# A minibinder against a Nostocales toxin-antitoxin repressor

The starting design was a helical, 90-residue minibinder set against a helical face and a neighbouring strand of its target, the cytotoxic translational repressor of a toxin-antitoxin stability system from Nostocales. All structures and binding outcomes here were predicted computationally, and none was measured in an experiment.

Target sequence: MSERYTLRIAKTAEKDLLDLRPKQYKQVVSKILSLQGHPRPQDYAALKGYQGGYRIDQGEYRILYTIDDDNKLVDVFRVGKRNDDEVYKNL

Starting design: QDLLDNYDEFGFDLFLAAVIGLKEFFMGKKHLRELQEVANMSEKEQKEYAKKIVKDKKLREKIKKLAEEIFDEEEKKKLDEFIEKILKEQ

A model of the two together, with the target as the first chain:
Amino acid sequence: MSERYTLRIAKTAEKDLLDLRPKQYKQVVSKILSLQGHPRPQDYAALKGYQGGYRIDQGEYRILYTIDDDNKLVDVFRVGKRNDDEVYKNL
Amino acid sequence: QDLLDNYDEFGFDLFLAAVIGLKEFFMGKKHLRELQEVANMSEKEQKEYAKKIVKDKKLREKIKKLAEEIFDEEEKKKLDEFIEKILKEQ
């Protein structure tokens, strides 16, 4: 019921977030925070070829993260534009 | 009505985003570490965090001014409701 996942923001995602303009930063950060209560929102999808990896979108941005249900952990590891193959670089 | 007394997780998320935005001027990368730390606090601890900040009228005014720049009207309304709820619990 009130099971909140622990949120981790990897250094790669941290750097991605610092490049965003303030309005987009706020929108993306708010979406990331929501994963703690709802790690699998309606718009989530599994990443092809990346076991345990998922994506959600906020506007033009895509948030890549993993879910560890045993440890109740969400680890956000990339943020990038949806139409830029670079968001999938080094997966 | 059942939601009037429930913890406003969305309102707190907007509040936290605004507070961290204010710290960006002085802290840069470190503000994301604080965001992560506060996000992982219990609901009771998050409420206490908000109370300490909201008590300070100068911080409260700065948070609202930042929200005028980066939040839409619905988000500003929800942020104001959250702050007022915290103030009433003082």

Binder helix 2 lay across both surfaces, with L32 and L35 against the target's helices and Q36, A39 and N40 hydrogen bonding in and around its strand. On binder helix 1, D13 and L16 met target L33. Binder I70, F71 and E75 gathered around target K26. Each step was compared with the parent sequence, meaning the best design so far.

## Helix 2 and its neighbours

With binder substitution Q36I, the complex was predicted to form about as readily as before. The glutamine had rested against target R8 and hydrogen bonded to the backbone of target I9. Isoleucine could not make that bond but packed against I9, perhaps in compensation. The parent was kept.

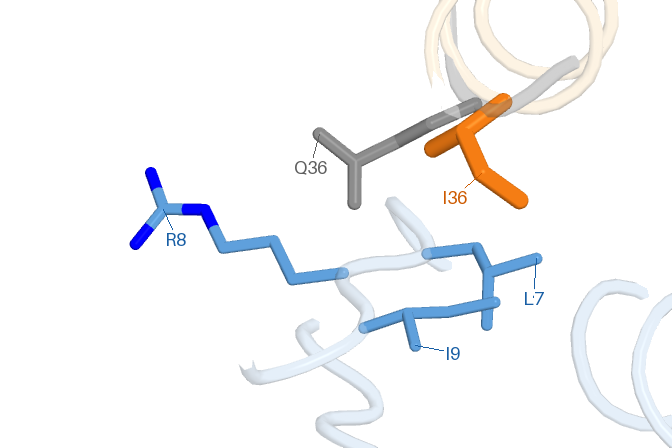
Binder Q36I near target L7, R8 and I9, with the old side chain gray, the new one orange and target residues blue. Each close-up shows one of several predicted models, with close polar atoms joined by dashes; some don't hold up in repeat predictions, and the text doesn't count them.

The A39E variant was predicted to bind far less tightly than the parent sequence. A39 had hydrogen bonded through its backbone to target R4 and Q36, whereas the glutamate variant found no reliable placement. Such a close backbone approach may leave little room for a long, charged side chain.

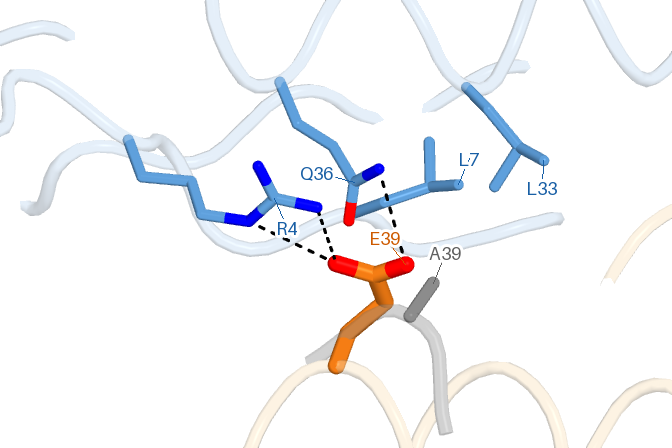
Binder A39E with target R4, L7, L33 and Q36.

With L16A and N40R in place, modelled binding was far worse. The pair removed a leucine that covered target L33 and an asparagine that lay against target T6 while hydrogen bonding to the target's L7 backbone and Q36. No dependable pose emerged, and either change could have been responsible.

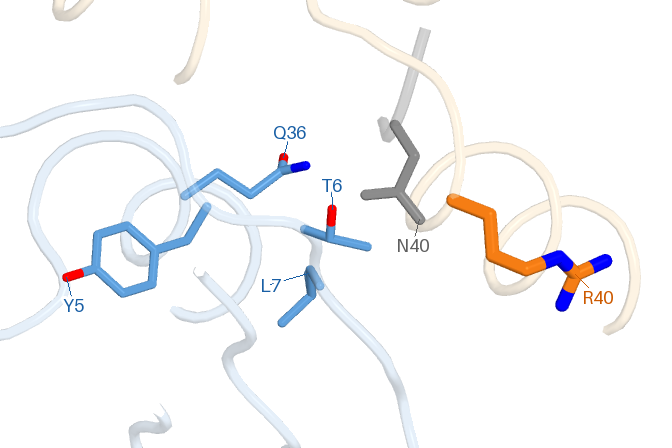
Binder N40R beside target Y5, T6, L7 and Q36.

Introduced together into helix 1, E9V and L14A produced essentially no change in predicted binding. E9 had only grazed target R4 and G37, and L14 target S30, so little contact was at stake. Neither replacement stayed in touch with the target, and neither was retained.

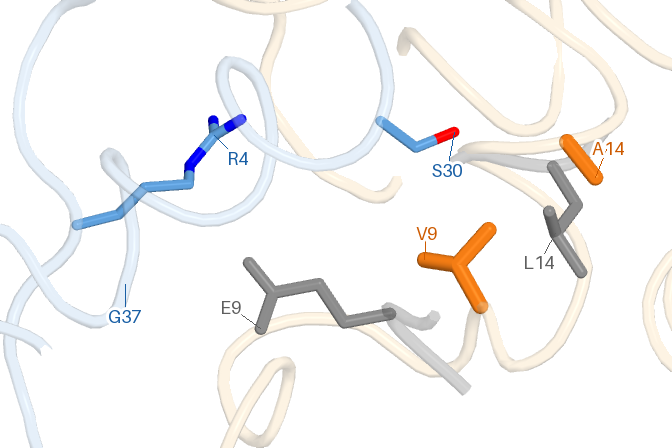
Binder E9V and L14A with target R4, S30 and G37.

In the variant carrying A39Q and I70Q, the computed association was far weaker, with no trustworthy pose. Glutamine added bulk at position 39 and replaced the hydrophobic contact of I70 with target K26. Crowding at 39 would agree with A39E, although this pair could not separate the two effects.

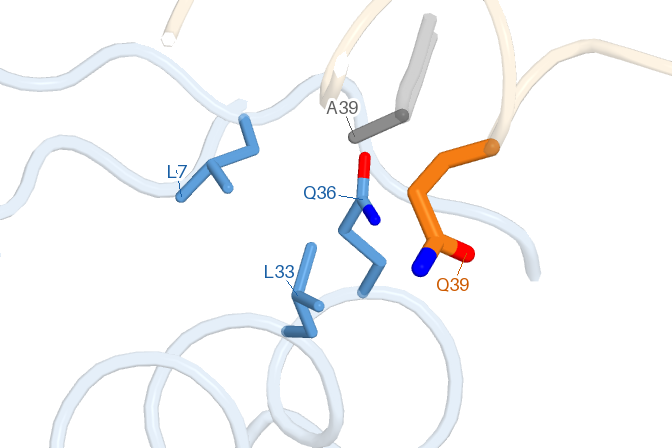
Binder A39Q with target L7, L33 and Q36.

## Around the target's helices

After D13H and G21K, both in helix 1, the complex was predicted to form more readily. Histidine kept the aspartate's contact with target L33, while lysine reached target P22 and Y25, where glycine had made no lasting contact. A lysine's hydrocarbon stem suits such rings, and replacing glycine can steady a helix, but neither substitution was tested alone. Both entered the parent sequence.

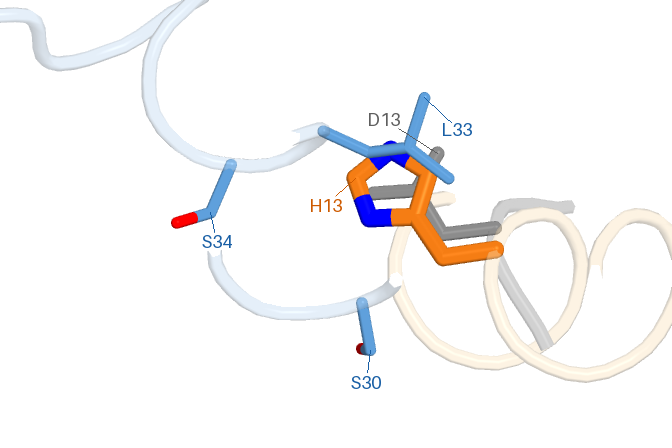
Binder D13H with target S30, L33 and S34.

The variant with R33Y in helix 2 and E73K in helix 5 was expected to bind less tightly. Tyrosine merely brushed target E14, as arginine had, and position 73 stayed clear of the target. Binder L35 gained a contact with target I9. These contacts did not explain the decline.

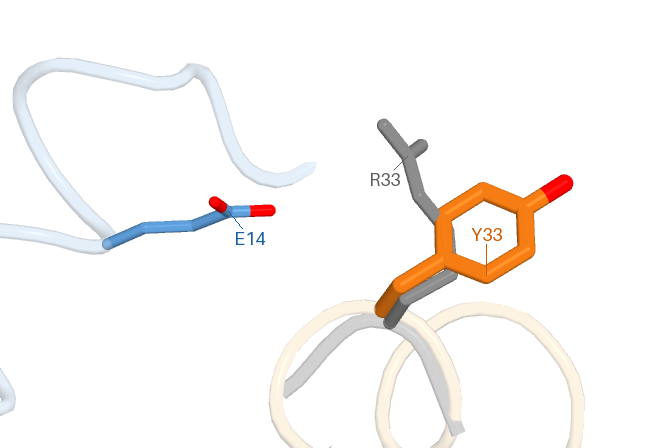
Binder R33Y and target E14.

With A18V in helix 1 and R33Y in place, predicted binding was worse. Neither new side chain held onto the target, and the pose shifted. Binder H13 gained a hydrogen bond to target S30, but binder L16, K21 and L32 lost target L33, Y25 and E14, respectively. Both R33Y variants had given up a positive charge near the acidic E14, a possible but unisolated cause.

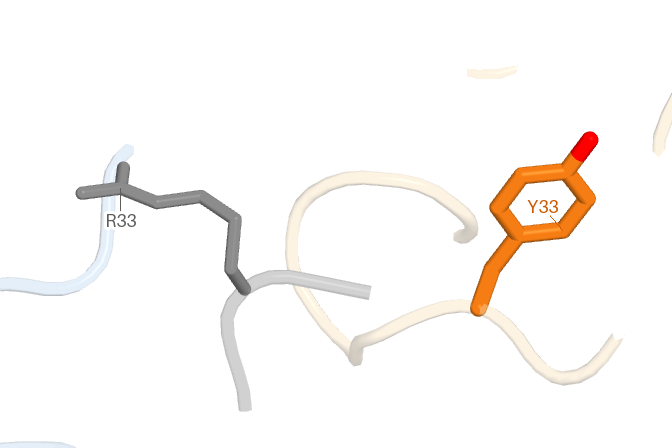
Binder R33Y, with the old binder laid onto the new pose and no target residue near enough to draw.

## Helices 1 and 2 near target L33 and Q36

Introduced alone, A39N produced a large loss in predicted binding. The alanine's backbone had hydrogen bonded to target Q36, but with asparagine no convincing pose remained. Even a modest polar side chain seemed too much for this site.

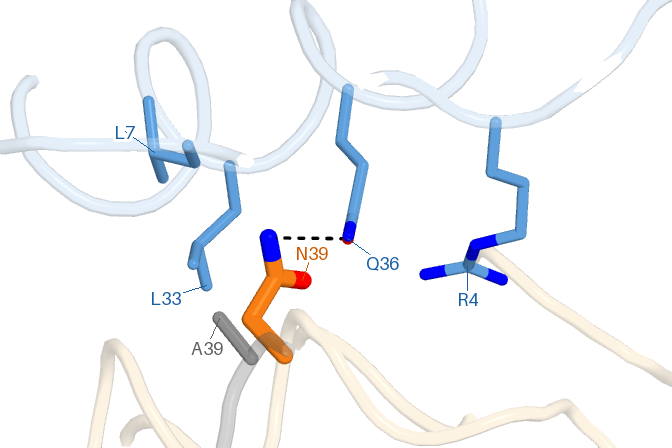
Binder A39N with target R4, L7, L33 and Q36.

In the variant combining L16I and A39P, the modelled association was weaker. Isoleucine lost the leucine's contact with target L33. Proline made backbone hydrogen bonds to target R4 and Q36 and nestled against target L7 and L33. The surviving pose suggested that position 39 accommodated a compact, nonpolar residue more easily than a polar one, though the cost could not be assigned to either substitution.

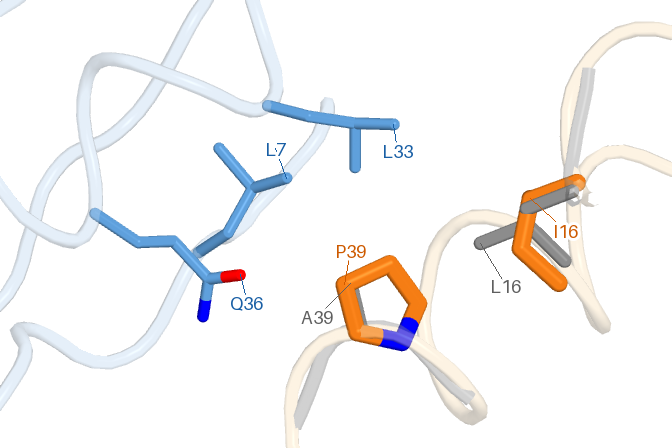
Binder A39P and L16I with target L7, L33 and Q36.

With H13Y and N40Q, the complex was predicted to form less readily. Tyrosine spread the histidine's contact from target L33 to S30 and S34 as well. Glutamine, one methylene longer than asparagine, lost the packing on target T6 and L7 and the hydrogen bonds to target L7 and Q36. That loss was the likelier explanation, though it was not isolated.

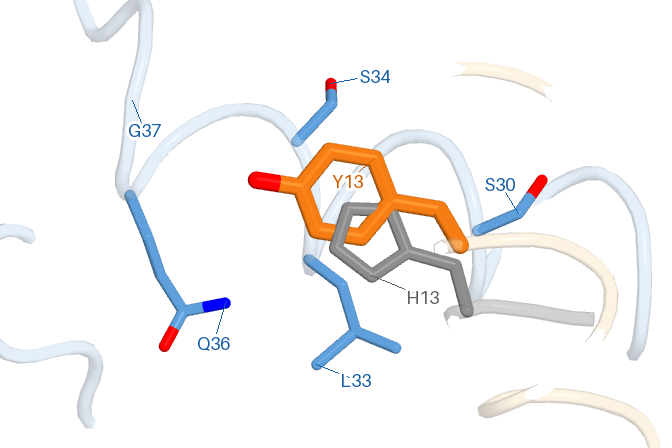
Binder H13Y with target S30, L33, S34, Q36 and G37.

## The rim of the interface and target K26

The F10K variant was predicted to bind about as tightly as the parent sequence. Neither residue at this helix 1 position made sustained contact with the target, which probably explained the tolerance of such different chemistry. F10 stayed.

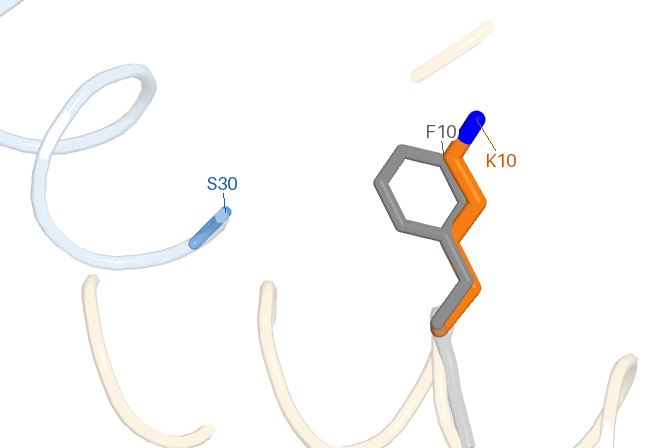
Binder F10K and target S30.

With L66Y in helix 4, computed binding was far better. Leucine had made no regular target contact, and tyrosine only skimmed target P22. Elsewhere, binder H13 gained target S30 and S34, and binder A17 gained target V29. The larger ring may therefore have acted indirectly, seating helix 1 more closely. Y66 joined the parent sequence.

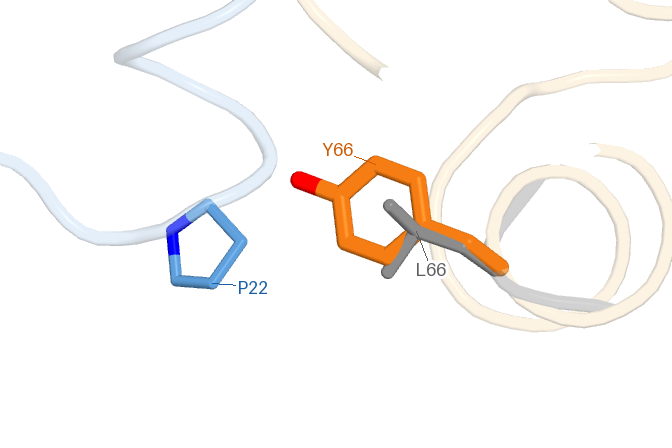
Binder L66Y and target P22.

Introduced into this parent, L14I produced a large loss in predicted binding. Leucine had lightly touched target K26 and S30, and isoleucine kept only the latter, while binder N40 gained packing on target L7. So small a change hardly explained the result. Since alanine had been tolerated alongside E9V in the earlier parent, isoleucine's branching near the helix backbone may have mattered more than lost contact.

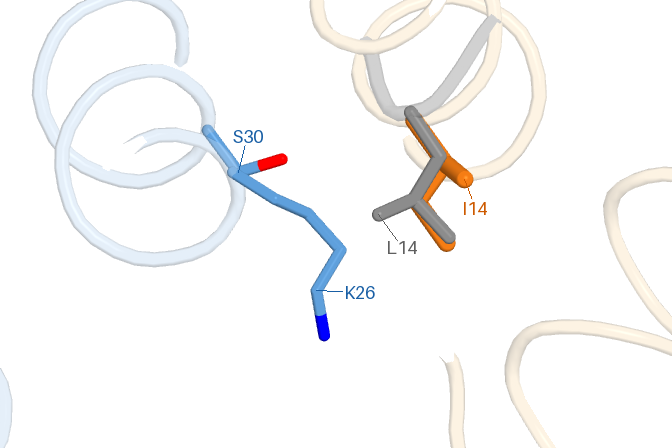
Binder L14I with target K26 and S30.

In the Q46Y variant, the predicted association was weaker. This helix 3 glutamine had been in slight contact with target R4, which tyrosine did not maintain, while binder L35 picked up target I9. The contacts offered no clear reason for the drop.

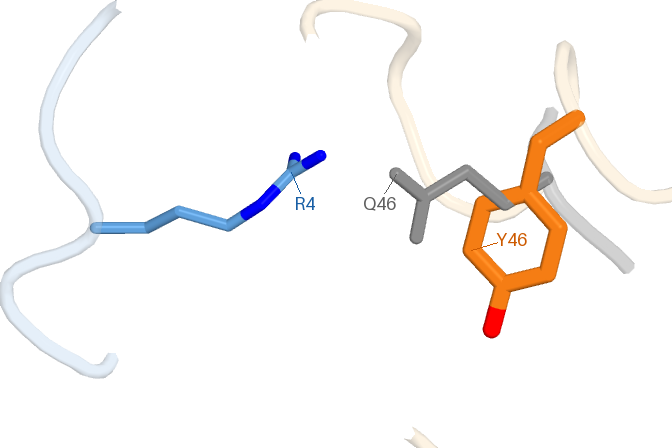
Binder Q46Y and target R4.

After E75R in helix 5, the complex was predicted to form far less readily. Glutamate had lain against target K26 and formed a salt bridge with it. Arginine held no contact, the pose moved, and binder H13 lost target S30 and S34. Replacing attraction with like-charge repulsion was the probable cause.

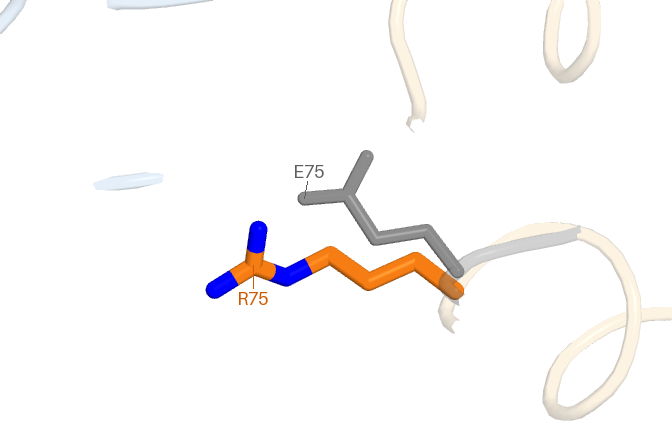
Binder E75R, with the old binder laid onto the new pose and no target residue near enough to draw.

## The interface as a whole

The best design carried D13H, G21K and L66Y. It was predicted to bind far better than the starting design, with a confidently modelled interface.

Final design: QDLLDNYDEFGFHLFLAAVIKLKEFFMGKKHLRELQEVANMSEKEQKEYAKKIVKDKKLREKIKKYAEEIFDEEEKKKLDEFIEKILKEQ

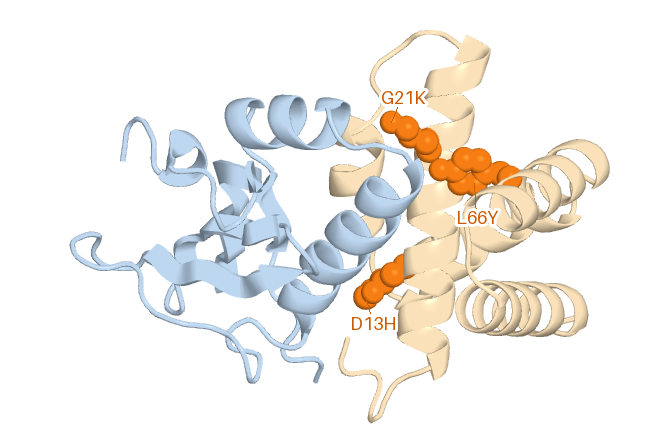
The final complex, with the target pale blue, the binder pale orange and side chains that differ from the start as orange spheres.

Near the target's strand, the predictions favored small, compact alanine at binder position 39 and asparagine at 40, whose short amide bridged target L7 and Q36. Binder position 36 accepted glutamine or isoleucine. Against the target's helices, the favored design placed binder H13 and the hydrophobic L16 and L35 at target L33, binder A17 at target V29, and binder K21 and L32 at target Y25. Target K26 was best served by nonpolar contact from binder I70 and F71 and a negative charge at 75, with tyrosine at 66 near target P22.

The predictions argued against larger polar residues at binder position 39, positive charge at 75, isoleucine at 14 and tyrosine at 46. Lengthening N40, replacing L16 and introducing R33Y also looked unfavorable, although each was seen only alongside another substitution.